# Mutating a nanobody against a DUF2344 domain-containing protein

The target was a DUF2344 domain-containing protein from Planctomycetia.

Target sequence: MFGDKLRFRFAKTGTLRLLSHHDLMRCLERMLRRAALPFKSTAGFHPGPRVVFALSLPLGVEGLDEVVEIEFLKELDAAETLAALRAQAPLGLDFTRVSVVPMRATGTPRRIAYRLPVPDDRADALRERCDEVMAQDKVWVERLRPNPKRLNIRPYLRTVTVAEGHLVLDLWVTGTGTARADELLKLLNATDLVEAGAVVARTTVELRDEVDRTTTDPADVPPDGPADALPLDPATVATLTQSHKEDDSPAPALGPVVE

Starting nanobody, numbered sequentially along the chain: QVQLVETGGGLVQPGGSLRLSCTASGFEFGFSHMNWVRQAPGKGLEWLSTISDIDGYTLYADSVKGRFTISRDNAKNTLYLQMNSLQPDDTAVYFCAKSEGSSGGGDLDYWGQGTQVTVSS

Backbone model:
Amino acid sequence: MFGDKLRFRFAKTGTLRLLSHHDLMRCLERMLRRAALPFKSTAGFHPGPRVVFALSLPLGVEGLDEVVEIEFLKELDAAETLAALRAQAPLGLDFTRVSVVPMRATGTPRRIAYRLPVPDDRADALRERCDEVMAQDKVWVERLRPNPKRLNIRPYLRTVTVAEGHLVLDLWVTGTGTARADELLKLLNATDLVEAGAVVARTTVELRDEVDRTTTDPADVPPDGPADALPLDPATVATLTQSHKEDDSPAPALGPVVE
Amino acid sequence: QVQLVETGGGLVQPGGSLRLSCTASGFEFGFSHMNWVRQAPGKGLEWLSTISDIDGYTLYADSVKGRFTISRDNAKNTLYLQMNSLQPDDTAVYFCAKSEGSSGGGDLDYWGQGTQVTVSS
């Protein structure tokens, strides 16, 4: 019997929203070492903690309830481990809760939600636009990365609305796809809000193994099967490629050097 | 059971192109960061590229940036590597690989059998 696998929930906010995934990994390693926690190490030239995030957080987006799982060499008191980790966290990084999970468990998302502040004078128009989009049978976007395609994202849209001064994007996540916040902002004519300084926050990462099936509506489930997709013609790809900004997405941690 | 199977290797002249495929099964492909790694004869493993899970962000080693393109088709459980402007020092066995779990970071725990790419006149 080995040690425990602990699943942590954390927030990454403020200026730390600009910390890349790679830098977050380094930060977490320093925190674990300073807390003297007996983490399980990876193999290779540069051993480090065996750490798995449920879902990457885009650069510049705040995360309010993100998921990371860490393996340890021995059984630990979960609450004491959480407290030890929190004591080492920098401002803008807050570890809020913890559970012990089976070693073979995988924190697989089924639903995510984002929010974006909306000025009062934009709220009614934006809500009307959200209603228009949600009423459509199909909602097509042109997606360049990783492969150019047109994609019907309507099945991924659980709730898209304006509530309590915020645009809310509540999205299903499946193994074959999801809708992207930046695509939705463009579709909703809301990209100017981000350009003016509004910050997108991911408020929810709901995991498959954390849903209480006895209290969840059986119809409230992710779509089954891949979304409808169509190829983009080369002329459209060339046009869209010329008009797009260079990809500044956060770099994932480089894979370990495996001997 | 996780399985990764590479195809598309072969012999190509310098300056040529190849497209590698990696067919995946036994796990939630779309929630995994996927990687290409190569091993030249008598050399260690060299990480080449990573593609993220649902957002499809890409990262490349400097040695291949601009020449190689990673992509994925989550509906077909397939990872791709388009290799252009191939040179003799690109000769290697090419592997697809993933870490345990659903996100990037950590060890590459699962590997395919590899596919041979040979670049020679």

Nothing here was measured; every structure and every effect on binding is a prediction.

## E28H and S102F

The E28H/S102F mutant ranked worse than its parent, the starting nanobody. In the parent, E28 in CDR1 formed a salt bridge with target R208, and S102 in CDR3 hydrogen-bonded to the backbone of target G107. Histidine lacks the negative charge and phenylalanine the hydroxyl, but the mutant could not be placed reliably, and neither mutation could be blamed alone.

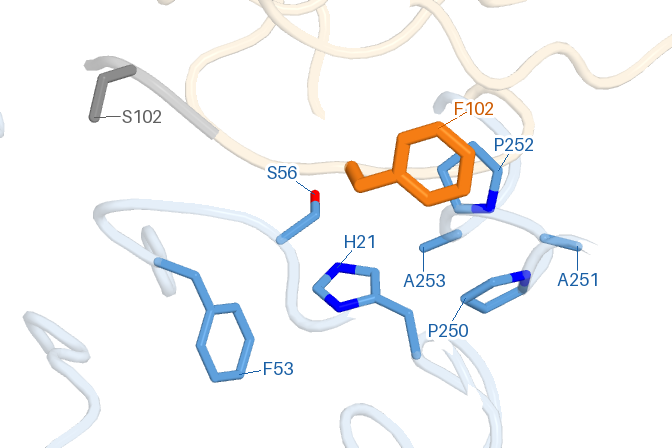
S102F laid onto the parent's pose near target H21, F53 and P252, with the old side chain gray, the new one orange and target residues blue. In every panel, a dashed line is a polar contact in that particular model; the description keeps to bonds found in a majority of the models.

## I54D

I54D was predicted to bind far more weakly. The parent's I54, in CDR2, rested against target L55, V173 and T178. No dependable pose emerged for the mutant, but putting a carboxylate into this largely nonpolar patch probably carried a heavy desolvation cost.

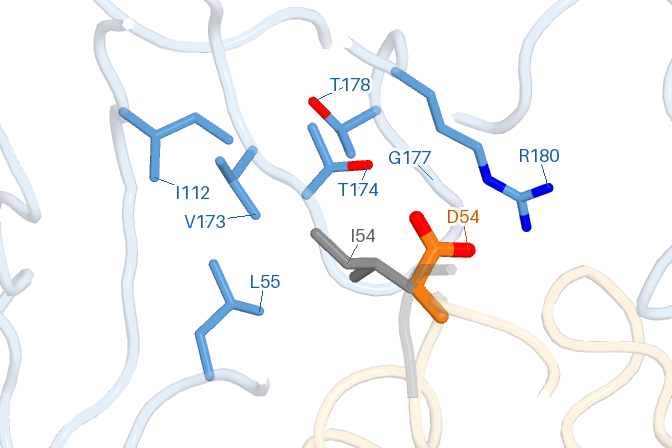
I54D beside target L55, V173, T178 and R180.

## I54N and D109Q

Combining I54N with D109Q left predicted affinity about the same, and the parent was kept. In a shifted pose, binder N54 only grazed the patch around target L55 and V173, while Q109 in CDR3 lost the aspartate's salt bridge to target R50. Binder D55 gained packing on target P146, which may have compensated. Position 54 seemed to tolerate a neutral amide better than a charge.

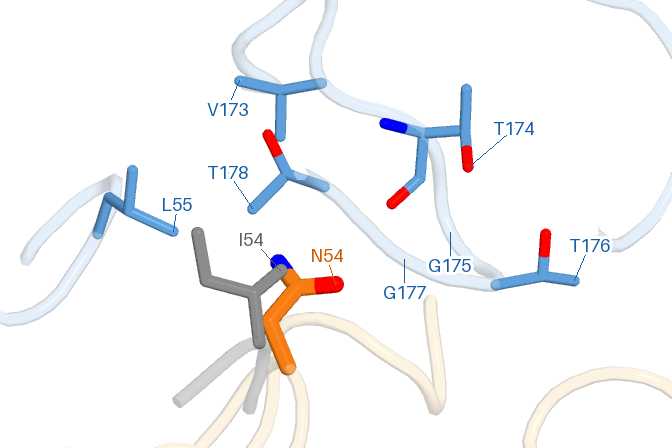
I54N among target L55 and V173 through T178.

## D53Y and E100D

D53Y with E100D ranked far worse. In the parent, binder D53 lay at the edge of target L55 and S56, and binder E100 lightly touched target R50 and V52. A bulky ring might have crowded CDR2, or the shorter acid might have fallen out of reach of R50. With no trustworthy model of the mutant, the contacts did not settle the cause.

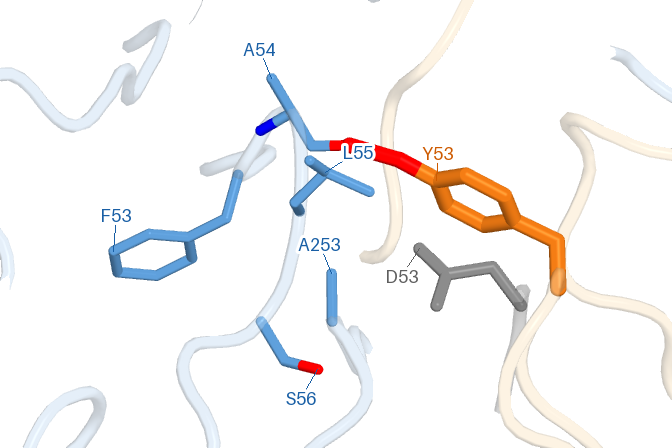
D53Y near target F53, A54, L55 and S56.

## G56N

G56N was predicted to strengthen binding and became the parent. The CDR2 glycine had only brushed target R145, P146 and R180, whereas asparagine hydrogen-bonded to target S56 and packed against target P58. The pose shifted, and binder H33 lost its own hydrogen bond to that serine. The new side chain's contacts apparently outweighed the loss.

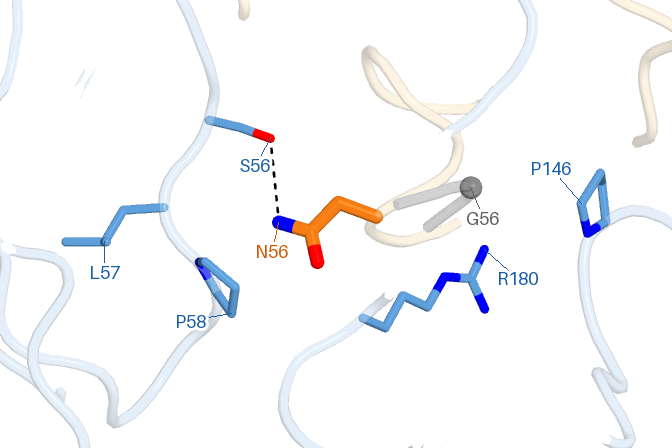
G56N with target S56, P58, P146 and R180.

## E28W and Y57N

The E28W/Y57N mutant was a far poorer predicted binder. Tryptophan removed the charge that paired binder E28 with target R208, and asparagine removed the CDR2 ring that lay against target D247. The mutant's placement was uncertain, and either mutation could have been responsible.

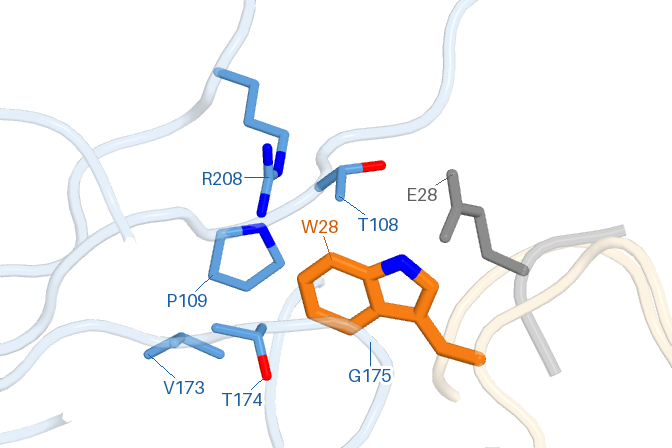
E28W near target T108, G175 and R208.

## H33Y and D55E

Together, H33Y and D55E were expected to reduce affinity sharply. Y33 in CDR1 hydrogen-bonded to target H21 and S56, which histidine had scarcely reached. E55 in CDR2 formed a salt bridge with target R180 in place of a backbone hydrogen bond. These gains did not explain the result. The nanobody also moved, however: framework W47 left target A251, P252 and L254 and joined binder V37 and L45 on target F45.

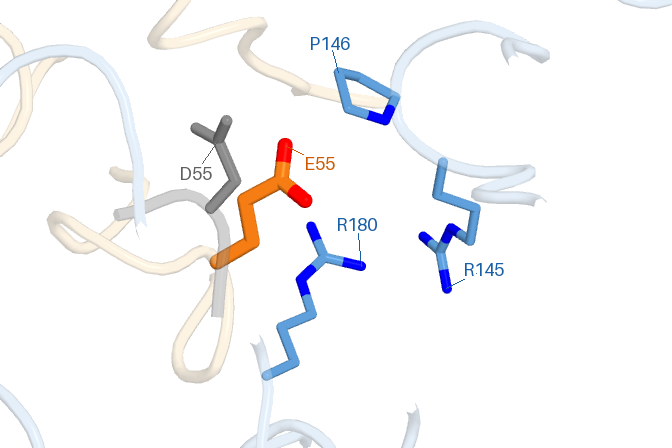
D55E beside target R145, P146 and R180.

## G106M and D107F

G106M plus D107F, both in CDR3, ranked far worse. The parent's D107 hydrogen-bonded to target T42 and sat against the T42–G44 loop, while its G106 skimmed target M25 and A253. Large hydrophobic side chains plausibly cost this polar contact and restricted CDR3, although no reliable pose was available to show it.

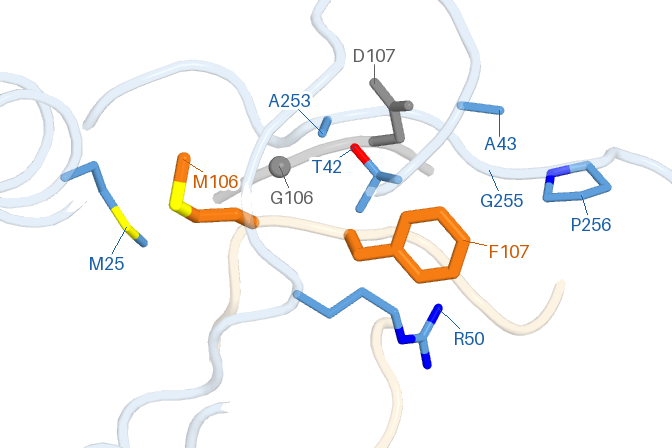
G106M and D107F near target M25, T42, A43, R50 and A253.

## E28I and D55E with H33 and N56

E28I with D55E was predicted to weaken binding greatly. Isoleucine could not keep the salt bridge to target R208, and glutamate lengthened a residue that had packed on target P146 and made a backbone hydrogen bond to target R180. The mutant's own contacts could not be assigned with confidence.

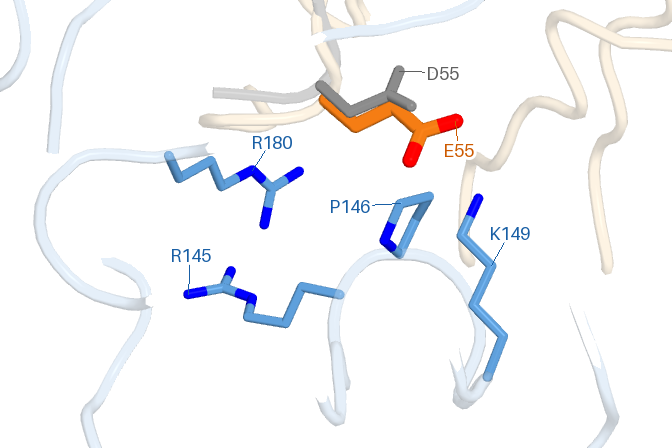
D55E near target R145, P146, K149 and R180.

## I54V and S102T

The I54V/S102T mutant was predicted to bind much more weakly. Binder V54 hardly reached target L55, where isoleucine had packed, and binder D53 lost its packing on target S56. Binder T102 settled against target T106, whereas serine had lain loosely by target V52, F53 and A54. Looser CDR2 packing or a redirected CDR3 could have contributed, though I54N/D109Q had lost the same L55 packing without a net penalty.

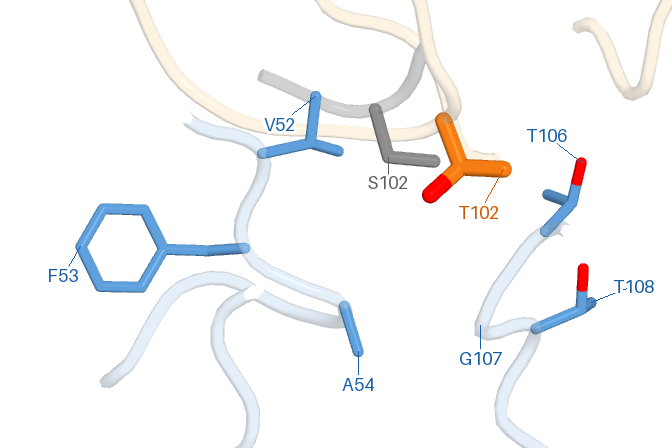
S102T with target V52, F53, A54 and T106.

## N56G and D107S

N56G combined with D107S ranked worse. Restoring glycine gave up the contacts with target S56 and P58, and the pose shifted. Binder S107 kept only a glancing contact with target T42, losing the aspartate's hydrogen bond and packing. Because this mutant undid a favorable mutation, the effect of D107S itself remained unclear.

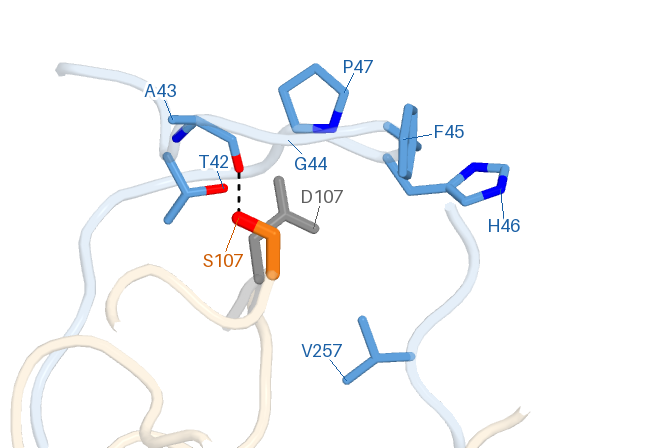
D107S beside target T42, A43, G44 and V257.

## H33Y and N56G

H33Y with N56G was a better predicted binder and became the parent. Neither residue made much contact: binder Y33 grazed target P250 and A253, and binder G56 again gave up target S56 and P58. In the shifted pose, however, binder I54 gained packing on target T178 and a backbone hydrogen bond to target R180, while binder D55 hydrogen-bonded to target S56.

This mutant differed from the start only by H33Y, so the tyrosine accounted for its advantage over the start, probably by reseating CDR2.

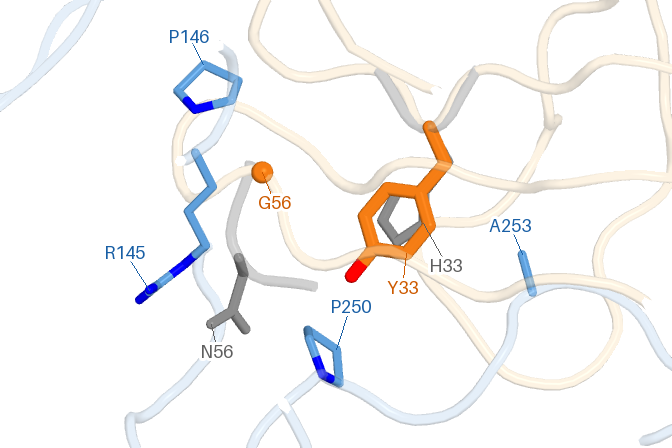
N56G and H33Y, with the old binder laid onto the new pose, near target R145, P146, P250 and A253.

## E28I and D55E with Y33 and G56

On this parent, E28I with D55E was expected to enhance affinity greatly, and both mutations were carried forward. Binder E55 kept the aspartate's backbone hydrogen bonds to target R145 and R180 and added salt bridges to both. Binder Y57 gained packing on target S56, while binder I28 gave up the salt bridge to target R208.

Glutamate's longer reach was the likelier source of the gain, though it was never tested alone. The same pair had ranked far worse with H33 and N56, and both poorly ranked E55 mutants carried N56, suggesting that glutamate needed a flexible glycine beside it.

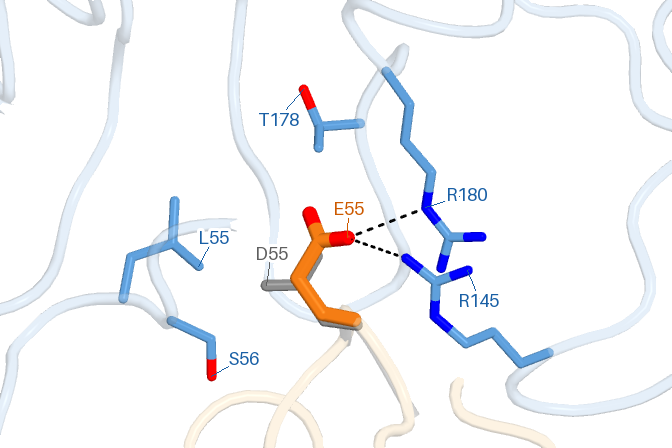
D55E with target S56, R145 and R180.

## F31Y and G105P

F31Y with G105P was predicted to bind more weakly. Y31 in CDR1 kept the ring's packing on target T108, P109 and V173–G175 and added hydrogen bonds to the backbone there. P105 in CDR3 kept a backbone hydrogen bond with target F45 and also packed against it. Elsewhere, binder Y57 lost its hydrogen bond to target R145, and framework R72 lost its hold on target P146. Those losses may have outweighed the local gains.

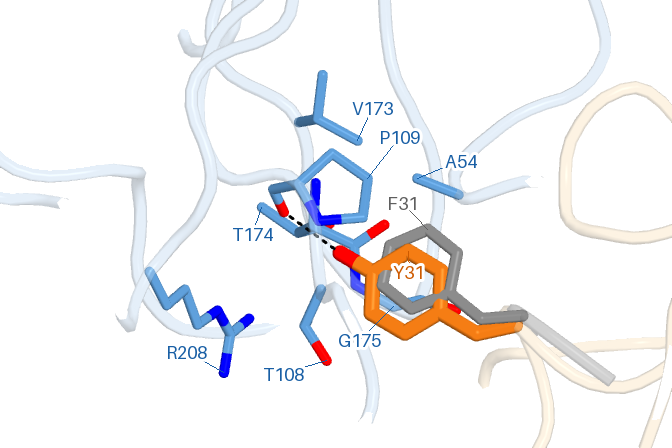
F31Y among target T108, P109, V173, T174 and G175.

## The final design

The best design carried E28I, H33Y and D55E. It ranked far better than the start, and its interface was modelled with confidence.

Final sequence: QVQLVETGGGLVQPGGSLRLSCTASGFIFGFSYMNWVRQAPGKGLEWLSTISDIEGYTLYADSVKGRFTISRDNAKNTLYLQMNSLQPDDTAVYFCAKSEGSSGGGDLDYWGQGTQVTVSS

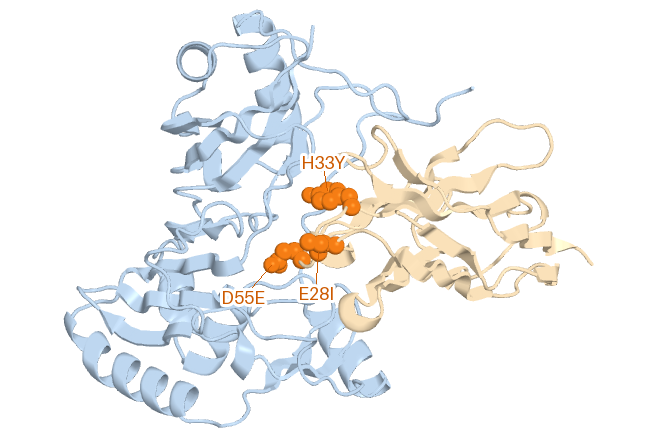
The final complex, with the target pale blue, the binder pale orange and the side chains of E28I, H33Y and D55E as orange spheres.

## What this target wants from a binder

The predictions favored acidic side chains facing the target's arginines: binder E55 at R145 and R180, and binder E100 and D107 at R50. Hydrophobic packing came from binder F31 on the target patch around P109 and V173, binder I54 on target L55 and T178, and framework V37, L45 and W47 on target F45. Binder Y57 lay against target R145, while the small polar D53 and S102 hydrogen-bonded to the target's backbone. Glutamate at binder position 55 was favored only alongside both Y33 and G56, where the salt bridge from position 28 was dispensable.

The predictions most clearly disfavored aspartate at binder position 54. On the less direct evidence of paired mutations, they also disfavored N56 beside E55, bulky residues at 53, 102, 106 and 107, and loss of the ring at 57.